Biochemist: What surface does the binder cover on this Pseudomonadota methyltransferase domain-containing protein?

Target: MGKGQEFLESIYALDGDGDVRPFYDGAAGDYDEILLAQVGYVSPTVCAHITARFVSDREAVLIDLGCGTGLAGEALTALGYKNIDGVDFSTRMLAVANTRNCYGKLSIADLNAGTGIPENSYAAAVSIGVFGQHVLPAALDEAIRIVEPGGILCFSINERAFDDLGFRDKIDALSAEGSATCLSLTREPYHVNEHIDGWVCVLRVGQALRGR

Starting binder, a 93-residue minibinder: MSILLVKLLVLLAYLFRKHKVFKNVNLSDIDENLDEIKEAIKKLQAEKISKIQKDMAKDLKKTFEEAIEKGEEISSSQKEIVKAITEAILEKQ

Predicted structure:
Amino acid sequence: MGKGQEFLESIYALDGDGDVRPFYDGAAGDYDEILLAQVGYVSPTVCAHITARFVSDREAVLIDLGCGTGLAGEALTALGYKNIDGVDFSTRMLAVANTRNCYGKLSIADLNAGTGIPENSYAAAVSIGVFGQHVLPAALDEAIRIVEPGGILCFSINERAFDDLGFRDKIDALSAEGSATCLSLTREPYHVNEHIDGWVCVLRVGQALRGR
Amino acid sequence: MSILLVKLLVLLAYLFRKHKVFKNVNLSDIDENLDEIKEAIKKLQAEKISKIQKDMAKDLKKTFEEAIEKGEEISSSQKEIVKAITEAILEKQ
């Protein structure tokens, strides 16, 4: 376990109500290790650039589903997106994401249980490093529900989880029922330091979905 | 760490995974390994460069130009790597 991961685990152990600013100040000696962990985890940057190819309007209202510490929001902001909301089930993660000053609204939500967000609320959604053992293919339905008809959902997932947990079959099913169309499915680096690739999938939300 | 350095390291890490020309290049210290990094980047001219790689390189160049305009300090190694990336990925000779 690298020091970057130990650092993130320390953040997760903090009480959800704590001000993280003193924690970051106290952890100044570990900043290089945090950045090494971030450099090894390239998926937020890769997915932000892929999303940008399909969402040309930088004023589009985006949501970062499972935003964690806000790496995706930061990457999207650097590309010029101005209207980014985020959700995560962890108050500690949201406290860190808030310090990046790149989100409009940050809220607690569990993608598995439903976000509480009205359908068709966003022009696009990103979900980077969220899907896997604990957020299974059925959760794609919620992500699709909150995106406008014709909108974009970009998500990434570990390469083995993609096939082992049925995401490929789910994407095929969504296409067959007209709920979403796969515009792009590319193998991309995920954790470079662990020599792990992932899939990045771009879906266009279907026009035929009732209640959009 | 500056946003320029983060973007530079992320792009190098991405290229490392996508192109075998980086197979034996150590990216842990860009100052110590500058010559090897530059040589690997030069070899990208013979490689097929994906659209996302071009987009990341364009964004890196834009960030570099903005940092210069703002008078931010940029290391010699960062300048050389950005130049090498621009020449190999974005420019045709």
């Amino acid at each position: 376990m690298g020091k970057g991961q130990e650092f993130l685990e320390s953040i997760y152990a903090l009480d959800g109500d704590g001000d993280v600013r003193p924690f970051y100040d106290g952890a100044a000696g570990d900043y290089d290790e945090i950045l090494l962990a971030q450099v090894g985890y390239v998926s937020p940057t890769v997915c932000a650039h892929i999303t940008a190819r399909f969402v040309s309007d930088r004023e589009a209202v985006l949501i970062d589903l499972g935003c964690g510490t806000g790496l995706a929001g930061e990457a999207l902001t650097a590309l010029g997106y101005k209207n980014i909301d985020g959700v995560d089930f962890s108050t500690r993660m949201l406290a860190v994401a808030n310090t990046r000053n790149c989100y409009g609204k940050l809220s607690i939500a569990d993608l598995n249980a439903g976000t509480g967000i009205p359908e068709n609320s966003y022009a696009a959604a990103v979900s980077i490093g969220v899907f896997g053992q604990h957020v299974l293919p059925a959760a794609l339905d919620e992500a699709i529900r909150i995106v406008e008809p014709g909108g974009i959902l970009c998500f990434s997932i570990n390469e083995r989880a993609f096939d082992d947990l049925g995401f490929r079959d789910k994407i095929d099913a969504l296409s067959a029922e007209g709920s979403a169309t796969c515009l792009s499915l590319t193998r991309e680096p995920y954790h470079v330091n662990e020599h792990i690739d992932g899939w990045v999938c771009v879906l266009r939300v279907g026009q035929a979905l009732r209640g959009r | 760490m500056s946003i320029l350095l983060v973007k530079l390291l992320v792009l190098l890490a991405y290229l490392f995974r996508k192109h075998k020309v980086f197979k034996n290049v150590n990216l842990s210290d860009i100052d110590e390994n500058l010559d090897e990094i530059k040589e690997a980047i030069k070899k990208l001219q013979a490689e097929k460069i994906s659209k996302i790689q071009k987009d990341m390189a364009k964004d890196l160049k834009k960030t570099f130009e903005e940092a210069i305009e703002k008078g931010e300090e940029i290391s010699s190694s960062q300048k050389e790597i950005v130049k090498a990336i621009t020449e190999a990925i974005l420019e045709k000779q």

Structural biologist: Its first and third helices cover a largely hydrophobic helical patch, including target V39, V42, V46 and H49, and a neighboring strand and loop bearing acidic E188 and D197. Every structure and binding effect here is a computed estimate, not a measurement.

Biochemist: Each mutant builds on the incumbent, the best binder so far. Does V10L/M56N hold the target more tightly?

Structural biologist: Seemingly not; its predicted grip loosens sharply. V10 rests against target V42 and T45, and M56 against target H49. The mutant has no reliable pose, so crowding by leucine or lost methionine packing are only guesses.

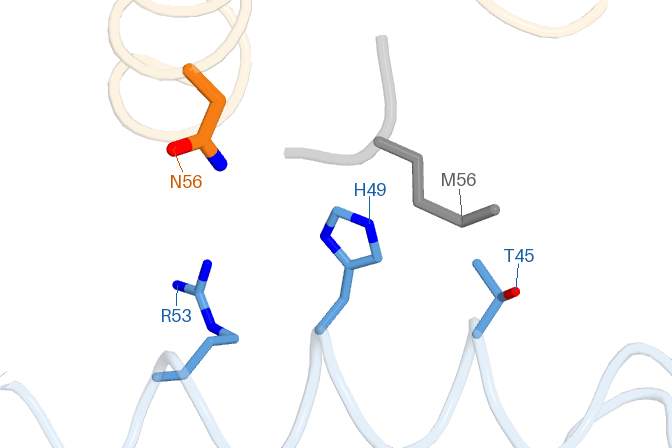
M56N overlaid on the earlier pose near target T45, H49 and R53, with the old side chain gray, the new orange and the target blue. Throughout, dashed lines are the polar contacts of just the one model drawn; a bond that most other predictions lack is treated as absent in the text.

Biochemist: Would L9Q/I52K be preferred over the incumbent?

Structural biologist: No, it is predicted to bind far worse, with no dependable placement. L9 covers target V39, and I52 meets target V46, H49 and I50. Glutamine and charged lysine may suit these greasy surfaces poorly.

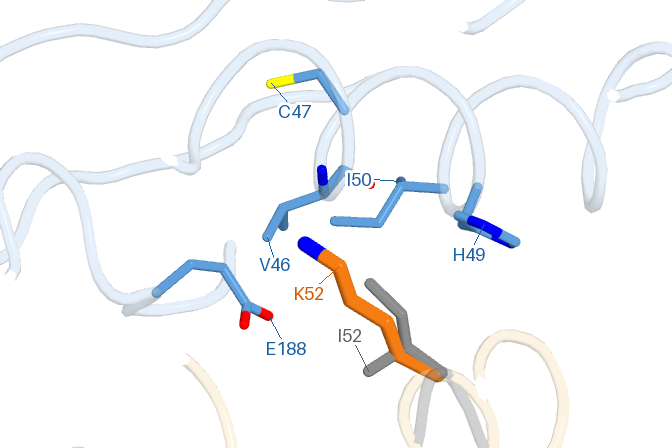
I52K overlaid near target V46, H49 and I50.

Biochemist: True or false: M1V/L9F/Y14I binds less well than the incumbent.

Structural biologist: True, as modelled, and its pose is uncertain. M1 contacts target L35 and L9 target V39. Y14 lies against target V46 and P189 and hydrogen-bonds to E188, which isoleucine cannot do, though any substitution could be responsible.

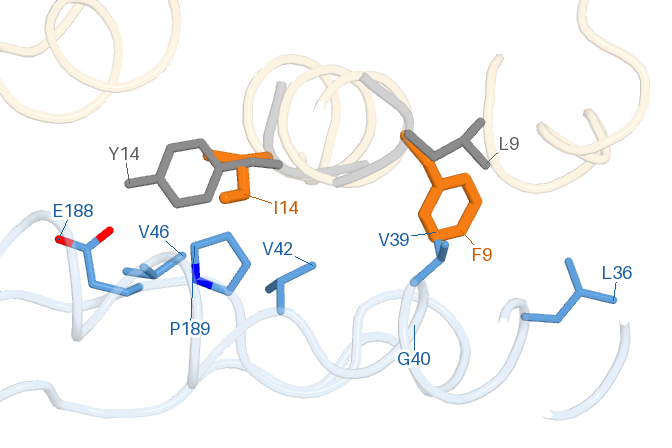
Y14I and L9F overlaid near target V39, V46, E188 and P189.

Biochemist: Does M1F/K7Y tighten the grip?

Structural biologist: Seemingly not; predicted binding weakens. Aromatic rings replace M1, beside target L35, and K7, which grazes target A78. Without a trustworthy pose, the cause is unclear.

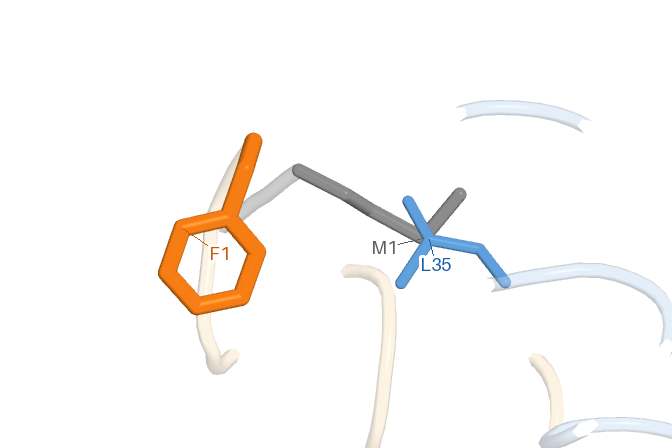
M1F overlaid near target L35.

Biochemist: Would A13L/I52T be favored?

Structural biologist: Yes, it is predicted to bind far better and becomes the incumbent. A13 touches target V192, whereas L13 reaches G40 and V42, plausibly filling hydrophobic space. The smaller T52 only brushes isoleucine's former partners and target R53. Neither substitution can be credited alone.

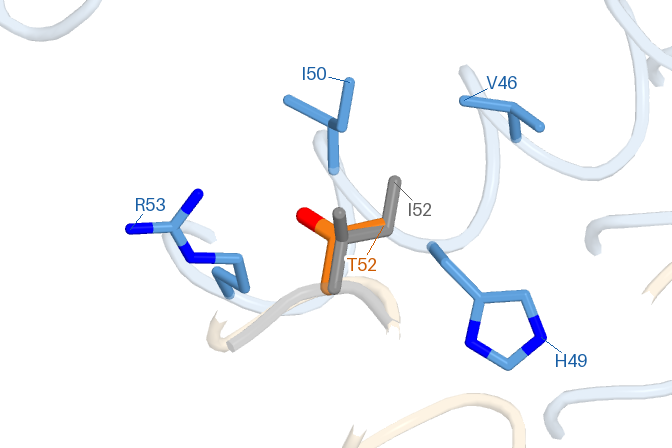
I52T beside target V46, H49, I50 and R53.

Biochemist: True or false: Y14I/R17K/L34P weakens binding.

Structural biologist: True, greatly, in the prediction, and no convincing pose emerges. Y14's hydrogen bond to target E188 is forfeited. R17 bonds to the backbone of target H191 and I196 and pairs with D197, a network lysine may not span. L34 is outside the interface, but proline could disrupt its helix.

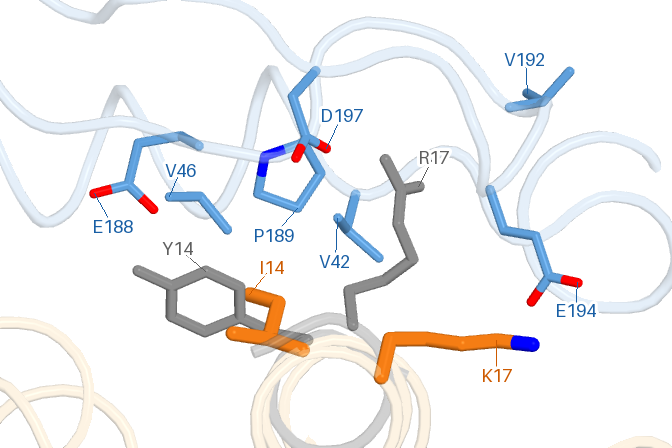
R17K and Y14I overlaid near target E188, P189 and D197.

Biochemist: Does M1Y/V6L/L13Q hold on more tightly?

Structural biologist: Seemingly yes; predicted binding improves, making it the incumbent. Position 1 moves from target A37 to L36, position 6 leaves L36 to skim Q38 and V39, and position 13 trades G40 for V39 while keeping V42. New salt bridges, binder K18 to target D197 and binder D55 to target R53, may contribute.

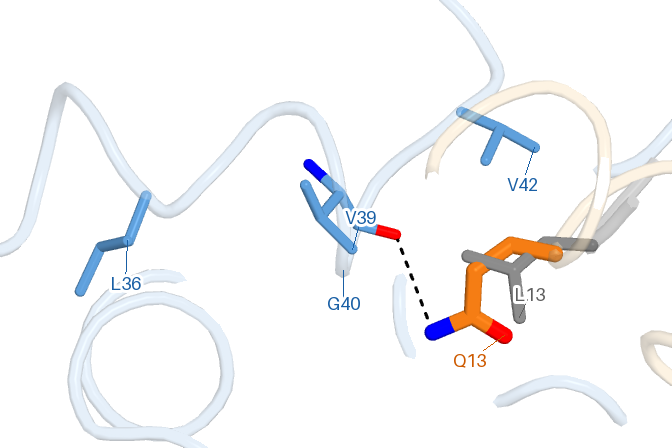
L13Q beside target V39, G40 and V42.

Biochemist: Would R17I/D59A be preferred?

Structural biologist: No, the incumbent is expected to bind far better. R17's links to target P189, E194 and D197 vanish, as does D59's contact with target H49. Neither replacement makes lasting contact, the binder shifts, and K18 loses its salt bridge. Lost polar anchoring is a plausible cause.

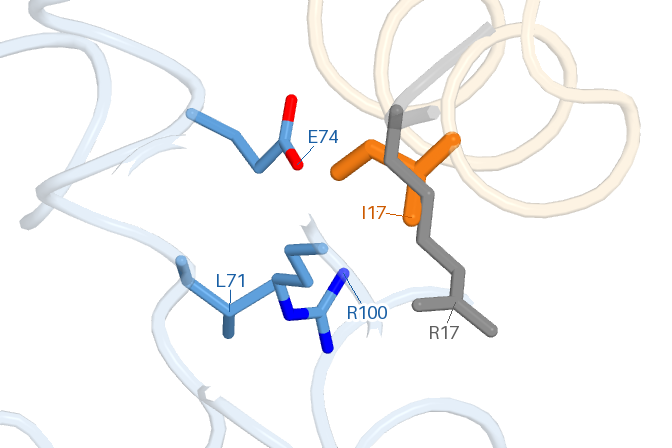
R17I with the old binder laid onto the new pose, near target L71, E74 and R100.

Biochemist: True or false: V10P/Q13L binds less well.

Structural biologist: False; it is predicted to bind better and takes over as incumbent. P10 keeps valine's contacts with target V39 and T45 but releases V42, while L13 exchanges V39 and V42 for G40. Binder K7 and R17 gain backbone hydrogen bonds to target A78 and H191, respectively. Proline often strains helices, but this pair perhaps reseats the helix favorably.

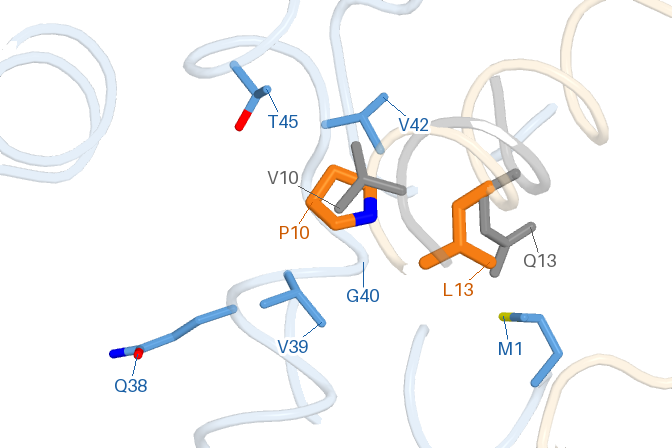
V10P and Q13L beside target V39, G40, V42 and T45.

Biochemist: Does R17G/K51E/F64Y grip more firmly?

Structural biologist: Seemingly not; the modelled grip is much looser. Glycine gives up R17's hydrogen bonds and salt bridge, merely grazing target P189 and V192. E51 removes K51's like-charge pairing with target R53 but hardly reaches it. Position 64 stays off the interface.

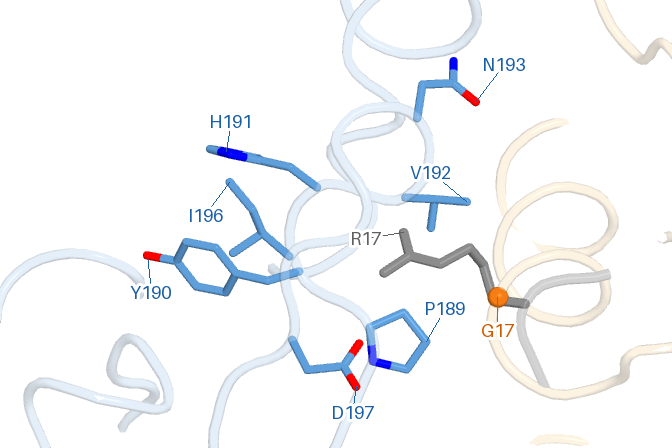
R17G beside target P189, H191, I196 and D197.

Biochemist: Would E39K/A46K engage the target better?

Structural biologist: No, predicted binding is worse. Neither second-helix position contacts the target steadily, before or after. R17 loses touch with target H191, E194 and I196, but the contacts don't explain why.

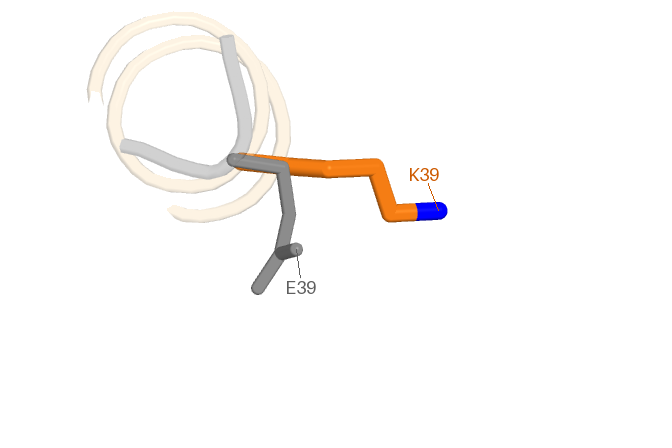
E39K, with no target residue close enough to draw.

Biochemist: True or false: Y1L/P10L falls short of the incumbent.

Structural biologist: True, by a wide predicted margin, with an unreliable pose. Y1 only brushes target L35, whereas P10 sits against V39 and T45. As with V10L, I suspect leucine fits that site poorly.

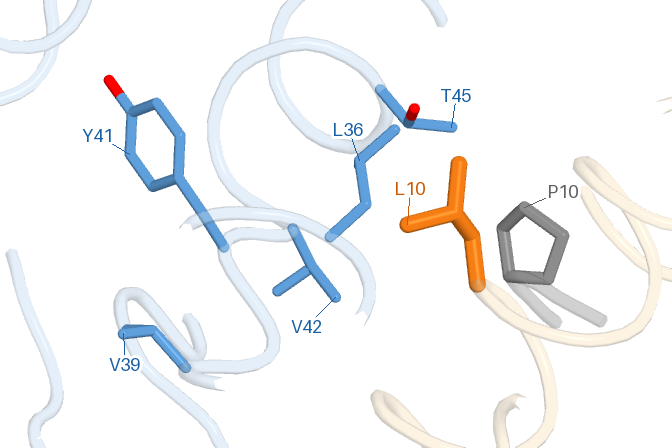
P10L near target V39, V42 and T45.

Biochemist: Does R17G/K51E hold tighter?

Structural biologist: Seemingly not; predicted binding drops steeply, so the earlier loss doesn't require F64Y. R17's network disappears, E51 scarcely meets target R53, and the binder shifts. Fresh contacts, including binder F16 with target V192, apparently cannot compensate.

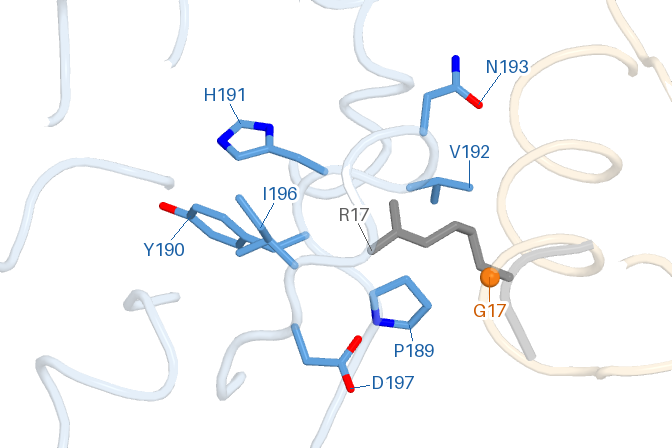
R17G near target P189, V192 and D197.

Biochemist: Would R17Y/M56F be preferred?

Structural biologist: No, it is computed to bind far worse, and its placement is doubtful. Tyrosine cannot form R17's salt bridge with target D197, and rigid phenylalanine may fit target H49 less well than flexible methionine.

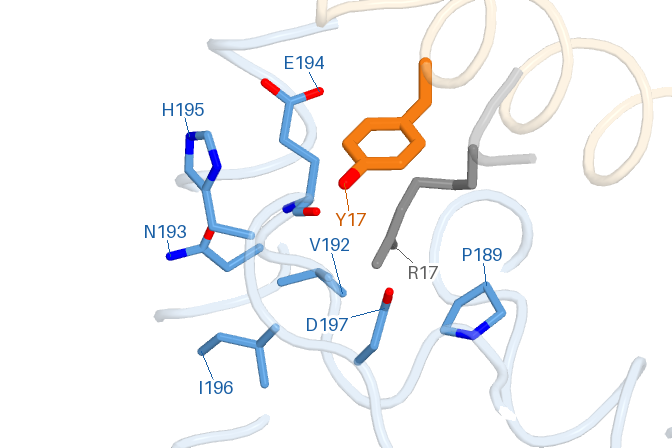
R17Y overlaid near target P189, E194, I196 and D197.

Biochemist: True or false: Y1M/D35E binds less well.

Structural biologist: True, according to the prediction. M1 settles against target L36 where Y1 skims L35, and position 35 of the binder stays clear. The pose shifts and R17 loses target H191, E194 and I196, which may outweigh new contacts along the first helix.

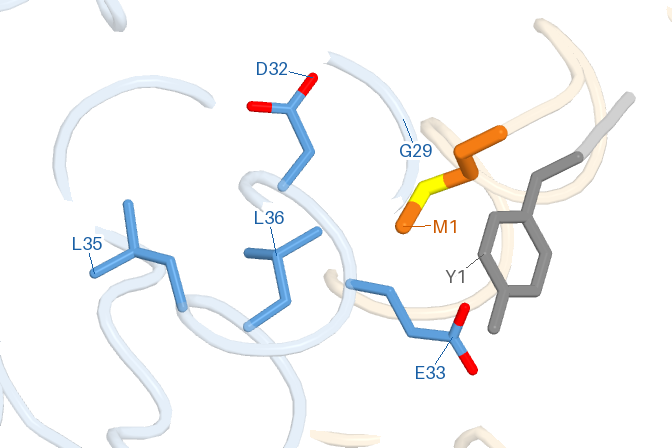
Y1M beside target L35 and L36.

Biochemist: Does K7L/P10F strengthen the hold?

Structural biologist: Seemingly not; it is predicted to be far weaker, with no credible pose. Leucine cannot supply K7's side-chain hydrogen bond to target A78, and phenylalanine may be too bulky beside target V39 and T45.

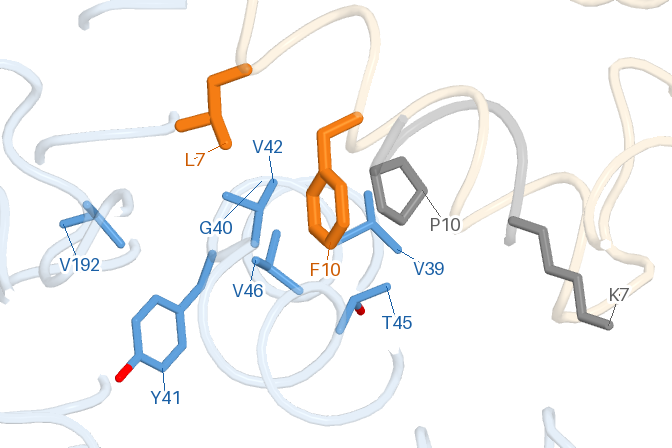
P10F and K7L overlaid near target V39, V42 and T45.

Biochemist: Would P10L/L27R/D59N be favored?

Structural biologist: No, the incumbent is predicted to bind far better, and the mutant's pose is unresolved. Leucine again replaces P10 against target V39 and T45. D59, beside target H49, loses its charge, while L27 has no steady contact to lose. Their effects can't be separated.

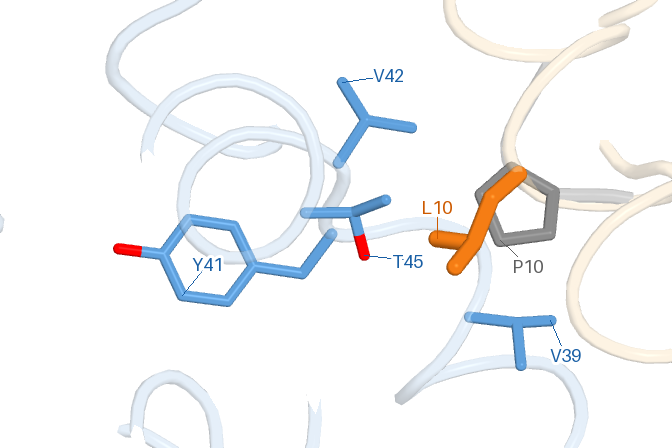
P10L overlaid near target V39, V42 and T45.

Biochemist: Which design is best overall?

Structural biologist: The one carrying M1Y/V6L/V10P/A13L/I52T relative to the start. It is predicted to bind far better, with a confidently modelled interface.

Final binder: YSILLLKLLPLLLYLFRKHKVFKNVNLSDIDENLDEIKEAIKKLQAEKISKTQKDMAKDLKKTFEEAIEKGEEISSSQKEIVKAITEAILEKQ

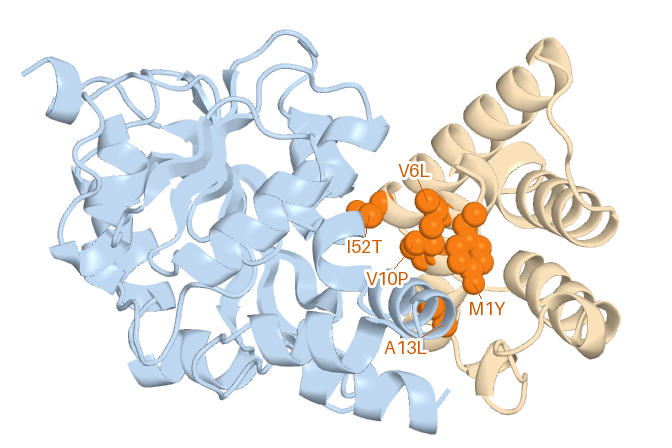
The final complex, with the target pale blue, the binder pale orange and side chains differing from the start as orange spheres.

Biochemist: So what does this target want?

Structural biologist: The predictions favor a first helix with nonpolar L9 and L13 over target V39 and G40, although glutamine is tolerated at 13, and compact proline or valine at 10. They favor Y14 for packing and hydrogen bonding to target E188, K7 and K18 for reaching target backbone, and especially R17, joining the target's loop backbone and D197. On the third helix, they favor polar T52 and acidic D55 facing target R53, with M56 and D59 against H49.

They disfavor leucine or phenylalanine at 10 and every replacement tried at 17, even lysine. Each mutant combines substitutions, however, so these preferences for individual positions remain inferences.